Side-chain edits to a minibinder for a cyanobacterial T9SS sorting domain protein

The target was a T9SS type A sorting domain-containing protein from Cyanobacteriota, or possibly one domain of it, and the starting design was a 67-residue minibinder.

Starting design: NKPYEYELSFKFKGNTYTLFFLPPKGIAFMEKDGNDIPIKEAIKSDLSKDEIIEEMKKLALKKAKEQ

Target: MPARSSPLAALSVRTVARASQQEPGGTLGSALRVRPIPGKFNRLDSVSRSDRDLYRLVVKNPSTMQIVFRKSGAPTVQLAVLNARGRVLRFGGQKLSFPVLGGVRKFSLTGLMPSTYFVRVSTASSAPVNYRLRLSVSNLPTS

Co-folded model of the target and the binder:
């Protein structure tokens, strides 16, 4: 029980129910469907060599997608954006597959065509690597 | 009951700290002004909601003092 004048008593903790109880699977068919789109999606999860995570995004309008990814600890995590066929997306001549060595990776894809995309989180580490993924999809203002 | 993600954000000595916690998986992240702070402490996930909140407050302040 905190003391009446305790600094801890002044703090508040916010809670948010997970949007889905399903786990992101390691294949295109078992990918966790991201909702809402357009909208924002947040996920705390983990990956290991034997347990990669895929997220499916069904984009219906020309859009901007923003990705903010954080992982903890030393192991490298590979973050990729895939096209509907599960191949690494090329966007503006750049393949969207990145090693995340330091804790934070942030980028935006402006002008995504309507399609199904995937975000894949993977690692060569046998030990689990914790991560936080934030996805934001907004419609482009034209039309 | 659906799983909850917990978030605690506060200022300490001019810096903003945020602790995120997912009890079912024991996953915790902490940030100082948007930068990752390592968390190695085990966070018990079989606690009540109120107990989780109190443990998060204690851990977050402890880690902020260490920075």
């Amino acid at each position: 029980m905190p003391a009446r004048s305790s600094p801890l008593a002044a703090l508040s903790v916010r809670t948010v129910a997970r949007a889905s109880q399903q786990e992101p699977g390691g294949t295109l068919g078992s990918a966790l469907r991201v909702r809402p789109i357009p909208g924002k999606f947040n996920r705390l999860d983990s990956v290991s060599r034997s347990d990669r995570d895929l997220y499916r995004l069904v984009v219906k309008n020309p859009s901007t997608m923003q990705i903010v990814f954080r992982k903890s600890g030393a192991p490298t995590v590979q973050l990729a954006v895939l096209n509907a066929r599960g191949r690494v997306l090329r966007f503006g001549g750049q393949k969207l597959s990145f090693p995340v060595l330091g804790g934070v990776r942030k980028f935006s894809l402006t002008g995504l065509m309507p399609s199904t995309y995937f975000v894949r989180v993977s690692t060569a580490s046998s030990a689990p690597v914790n991560y936080r993924l934030r996805l934001s999809v907004s419609n482009l203002p034209t039309s | 009951n659906k799983p909850y993600e917990y978030e605690l954000s506060f200022k300490f000595k001019g810096n903003t700290y945020t602790l995120f916690f997912l009890p079912p998986k024991g996953i915790a992240f902490m940030e100082k002004d948007g930068n990752d702070i390592p968390i190695k402490e085990a966070i018990k996930s079989d606690l009540s909601k109120d107990e989780i909140i109190e443990e998060m407050k204690k851990l977050a302040l402890k880690k902020a003092k260490e920075q």

The binder's first strand paired, backbone to backbone, with the target around Arg14 and Val16. Its third strand set Ile27 against the target's Leu44, Asp45 and Asn130, and Phe29 across target residues Arg70 to Ser72 and Asn130 to Arg132. Its helix rested on the target's Leu8, Leu11 and Val13.

Nothing here was measured: every structure and outcome was a computational prediction. Each design was one edit away from the incumbent, the best design so far, and was compared with it.

1. The first design had proline in place of Asp36, a loop residue with no steady hold on the target. When this edit was modeled, the complex was stabilized, and the design became the incumbent. Pro36 nestled against the target's Arg70, Lys71, Gly103 and Val104, and the backbone of binder Ala28 gained a hydrogen bond to target Asn130. The ring probably added packing while stiffening the loop.

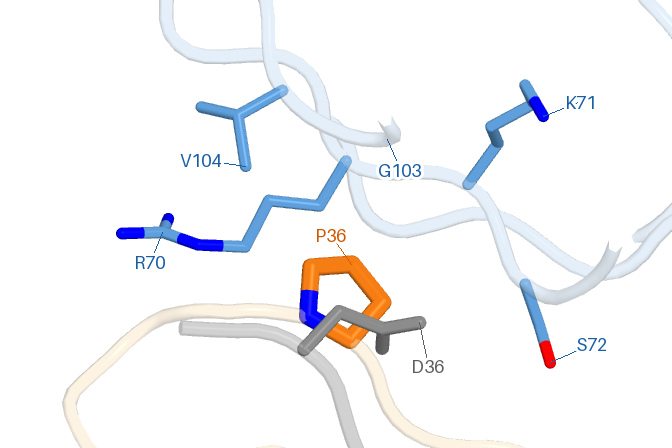
Proline (orange) in place of Asp36 (gray), with target residues Arg70, Lys71, Gly103 and Val104 in blue. Dashes in these pictures mark polar contacts in a single prediction; some don't hold up in repeat predictions, and the text doesn't count them.

2. Histidine went in place of Lys58, a helix residue without lasting target contact. The variant behaved as the incumbent's equal in the prediction. Histidine made no steady contact either, which likely explained the tie.

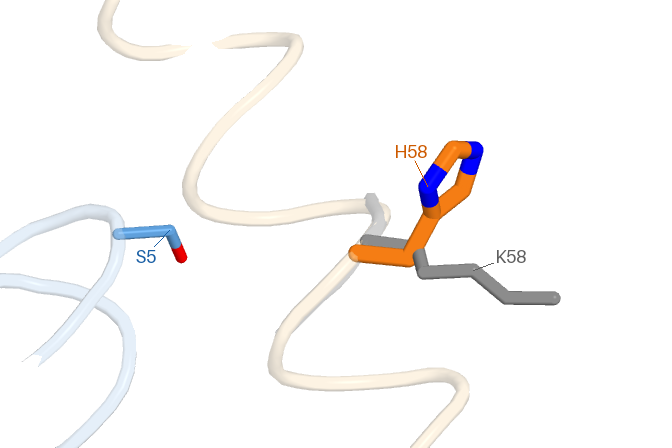
Histidine in place of Lys58, with target Ser5.

3. Next came tryptophan in place of Phe29, which touched the target's Leu44, Arg70 to Ser72, and Asn130 to Arg132. Predicted engagement of the target waned sharply. Tryptophan kept those neighbors, but binder Glu5 and Glu31 lost their salt bridges to target Arg18 and Arg70, respectively. The larger ring may have unsettled the surrounding fit.

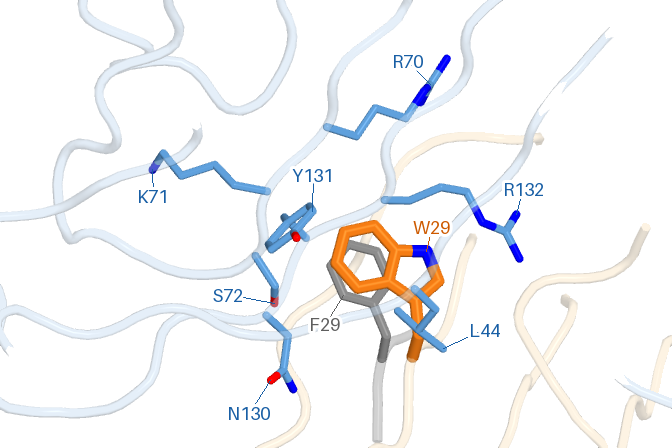
Tryptophan in place of Phe29, with target Leu44, Arg70, Tyr131 and Arg132.

4. This design had tyrosine in place of Phe20, which leaned on target Arg132 from the second strand. The result was a looser predicted binder than the incumbent. Tyrosine kept that contact and hydrogen-bonded to target Arg134. However, Arg132 switched its salt bridge from binder Glu31 to Glu5, and Glu31 stopped packing against target Arg70. That rearrangement perhaps cost more than the hydroxyl earned.

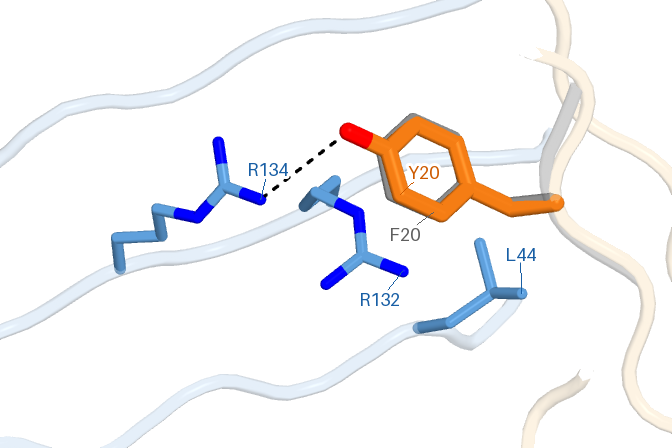
Tyrosine in place of Phe20, with target Leu44, Arg132 and Arg134.

5. Aspartate went in place of Glu5, which paired with the backbone of target Val16 and lay against target Arg18 in a salt bridge. With this edit, the binder was expected to bind much as before. The shorter acid lost the packing but kept the pairing and the bridge, which apparently sufficed.

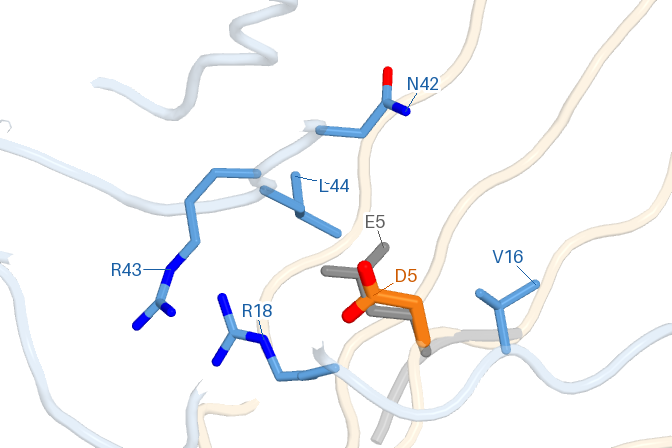
Aspartate in place of Glu5, with target Val16, Arg18 and Leu44.

6. Glutamine was tried in place of Lys58, the helix residue with no regular target partner. The modeled complex was essentially unaffected. Like histidine, glutamine found no partner, suggesting that this position contributed little to the interface.

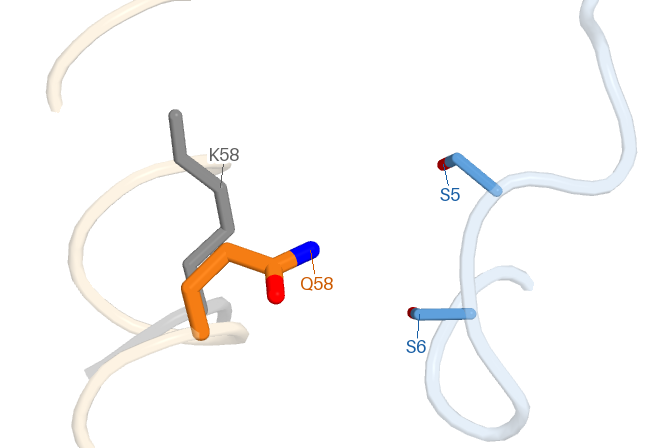
Glutamine in place of Lys58, with target Ser5 and Ser6.

7. The edit here was histidine in place of Lys25, a loop residue salt-bridged to the target's Glu23 and Asp45. The variant behaved as a compromised binder in the prediction. Histidine touched and hydrogen-bonded to Glu23, but both bridges disappeared, as did binder Glu31's packing against target Arg70. A mostly neutral ring probably suited this acidic patch less well.

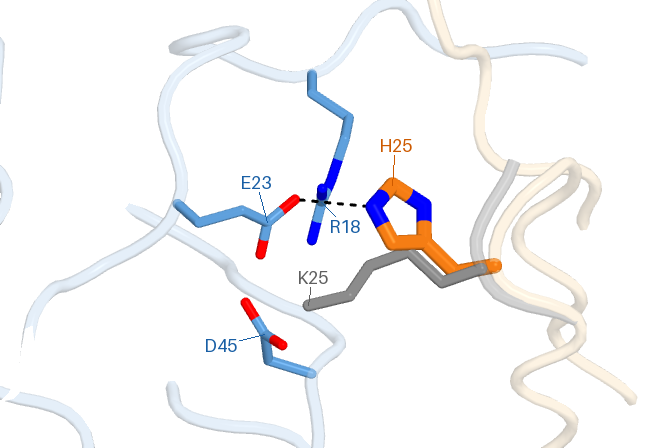
Histidine in place of Lys25, with target Arg18, Glu23 and Asp45.

8. Alanine went in place of Ile27, which sat against the target's Leu44, Asp45 and Asn130. Computed engagement fell steeply, and the binder could not be placed reliably on the target. A lone methyl group was presumably too small to fill the space isoleucine had occupied.

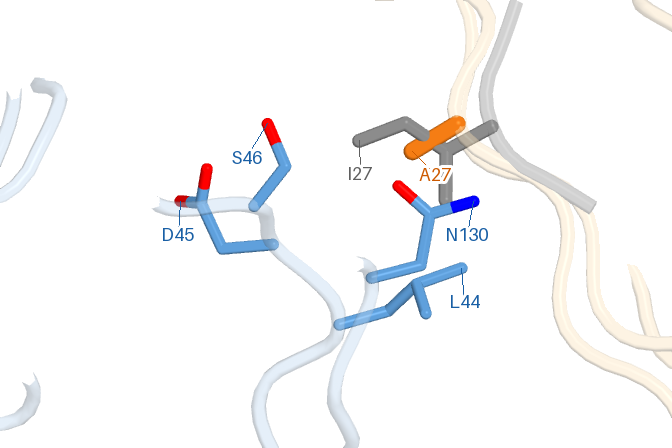
Alanine in place of Ile27, with target Leu44, Asp45, Ser46 and Asn130.

9. This design carried methionine in place of the binder's Leu8, a first-strand residue touching target Leu11 and Val13. It was predicted to bind about as tightly as the incumbent. Methionine kept both contacts. Binder Ser9 and Lys11 gained backbone hydrogen bonds to the target, perhaps offset by losses that included the packing of binder Tyr6 and Met56 against Val13.

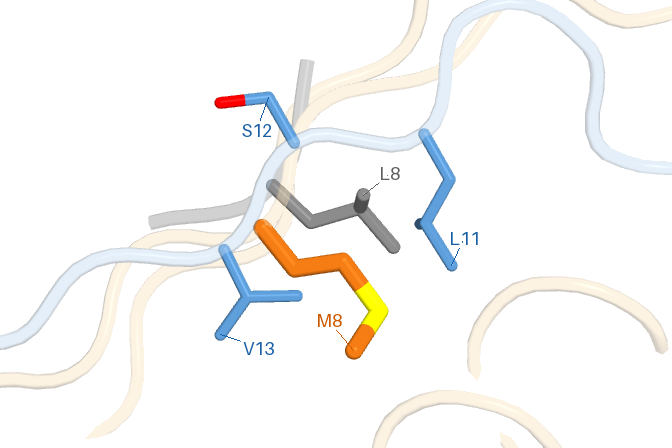
Methionine in place of binder Leu8, with target Leu11, Ser12 and Val13.

10. Glutamate went in place of Leu22, which met the target's Arg18 and Leu44 from the second strand. With this edit, the binder was expected to bind less avidly. Glutamate kept both neighbors and added a salt bridge to Arg18. Partly burying a charge beside the nonpolar Leu44 may have outweighed that attraction.

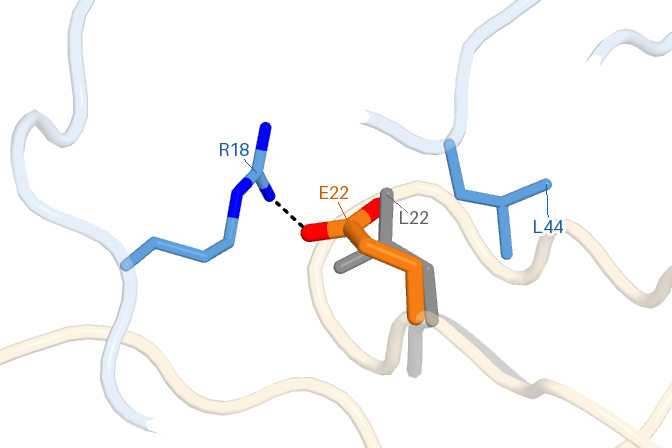
Glutamate in place of Leu22, with target Arg18 and Leu44.

11. Next was methionine in place of Tyr4, a first-strand residue that only grazed target Val16 in the incumbent. When this was modeled, the complex was stabilized, and the edit was carried forward. Met4 lay along the target's Thr15, Val16 and Ala17. Among other shifts, binder Ser9 paired with target Ser12, while binder Tyr6 and Met56 left target Val13. A flexible side chain may have let the strand settle better.

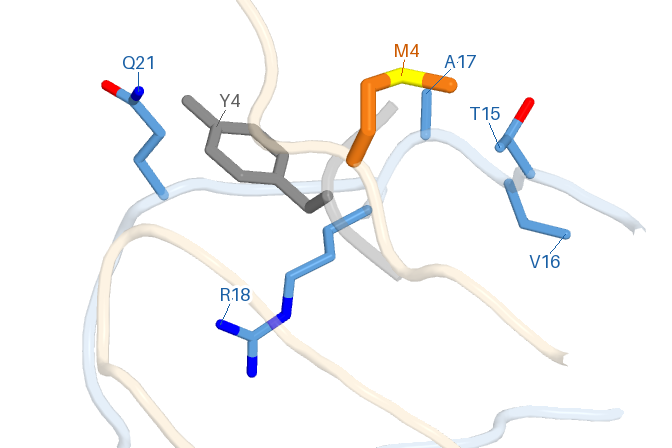
Methionine in place of Tyr4, with target Thr15, Val16 and Ala17.

12. Glycine was tried in place of Ile27, still resting on target Leu44, Asp45 and Asn130. Predicted engagement dropped far below the incumbent's, and no dependable binding arrangement emerged. As with alanine, lost hydrophobic bulk was the likely cause, and glycine may also have loosened the strand.

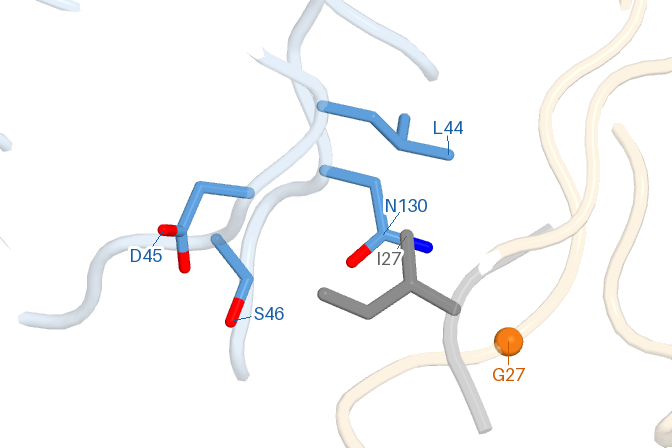
Glycine in place of Ile27, overlaid on the earlier design's pose, with target Leu44, Asp45, Ser46 and Asn130.

13. Tryptophan went in place of Glu7, which held target Arg14 through backbone pairing, packing and a salt bridge. Modeled engagement persisted about unchanged. Tryptophan preserved the pairing and lay against target Arg14 and Val16, so the added packing plausibly made up for the lost bridge.

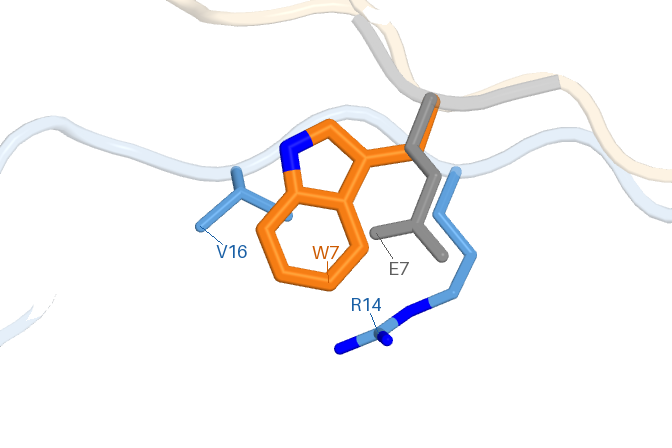
Tryptophan in place of Glu7, with target Arg14 and Val16.

14. This design had leucine in place of Ala28, a third-strand residue whose backbone hydrogen-bonded to target Asn130. The result was a tighter predicted binder, which became the incumbent. Leucine kept that bond and added no target contact, so the contacts did not explain the gain.

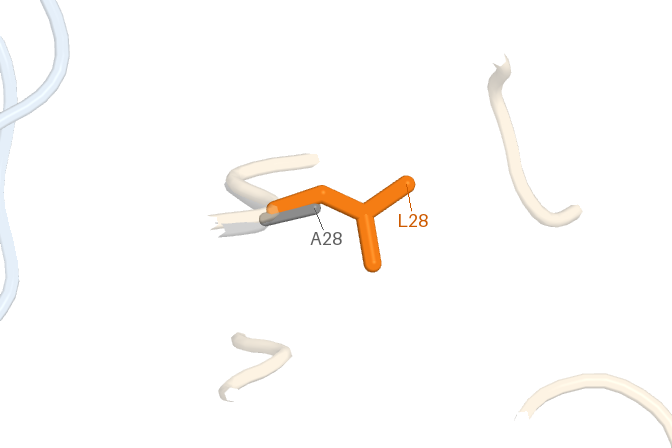
Leucine in place of Ala28, with no target residue near enough to draw.

15. Tryptophan went in place of Lys11, a first-strand residue paired with the backbone of target Ala9. With this edit, the binder was expected to hold on much as before. Tryptophan retained the pairing and also rested against Ala9, apparently too small an addition to matter.

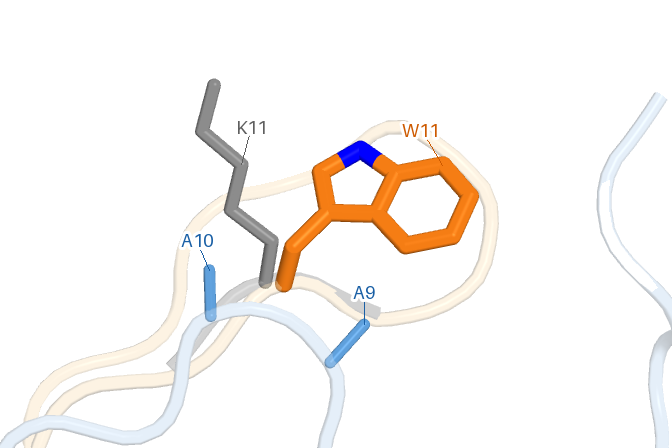
Tryptophan in place of Lys11, with target Ala9 and Ala10.

16. Lysine was tried in place of Met4, which lined the target's Thr15, Val16 and Ala17. The modeled complex was about as stable as before. Lysine only brushed Val16 and Ala17, while binder Lys2 and Lys11 gained packing against target Gln21 and Ala9, respectively. The earlier gain here may therefore have owed more to removing tyrosine than to methionine's own contacts.

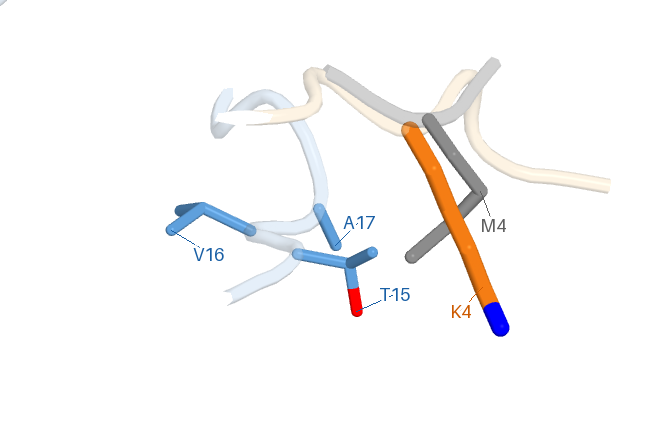
Lysine in place of Met4, with target Thr15, Val16 and Ala17.

17. Lysine went in place of Ile53, a helix residue touching target Val13. In the prediction, the variant behaved much like the incumbent. Lysine kept the contact, probably through its hydrocarbon stem. Binder Tyr6, Met56 and Lys57 also reached Val13, perhaps balancing the backbone pairing lost at binder Ser9 and Lys11.

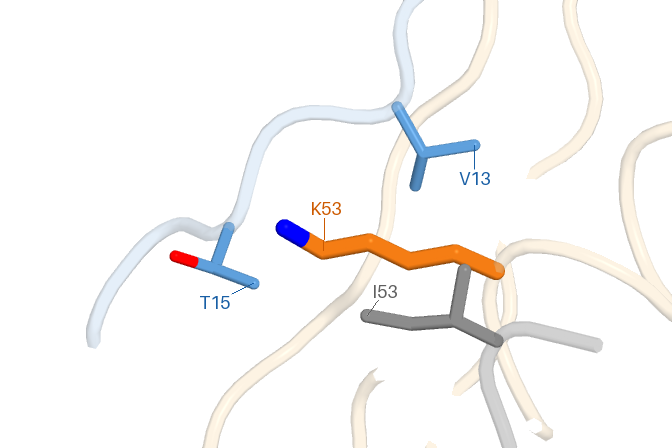
Lysine in place of Ile53, with target Val13 and Thr15.

The best design combined proline in place of Asp36, methionine in place of Tyr4 and leucine in place of Ala28. It was predicted to be a far better binder than the start, with a confidently modeled interface.

Final design: NKPMEYELSFKFKGNTYTLFFLPPKGILFMEKDGNPIPIKEAIKSDLSKDEIIEEMKKLALKKAKEQ

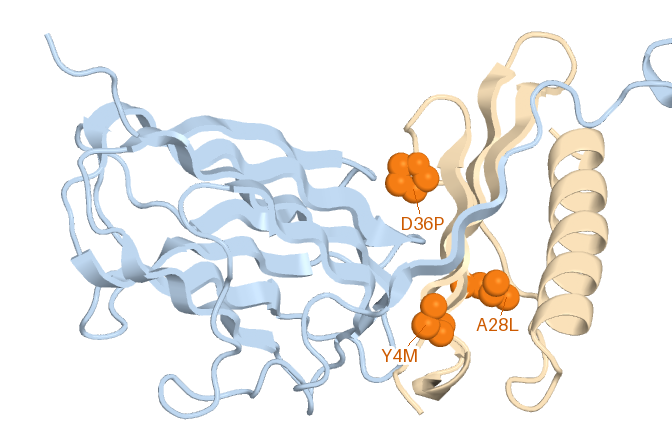
The whole final complex, with the target in pale blue, the binder in pale orange and the side chains that differ from the start as orange spheres.

For this target, the predictions favored a hydrophobic anchor on the binder's third strand: isoleucine at 27 against target Leu44, and phenylalanine at 29 across the target strands bearing Arg70 and Arg132. Around it, they preferred phenylalanine at binder position 20, nonpolar leucine at 22, a positive charge at 25 facing target Glu23 and Asp45, and proline at 36 near target Val104. Leucine at 28 helped for reasons that remained unclear.

The binder's first strand supplied backbone pairing and tolerated varied side chains, though flexible methionine or lysine suited position 4 better than tyrosine. The predictions argued most strongly against shrinking Ile27 or enlarging Phe29. They also disfavored giving up the charge at 25, or adding a hydroxyl at 20 or an acid at 22, even when the edit made a new hydrogen bond or salt bridge.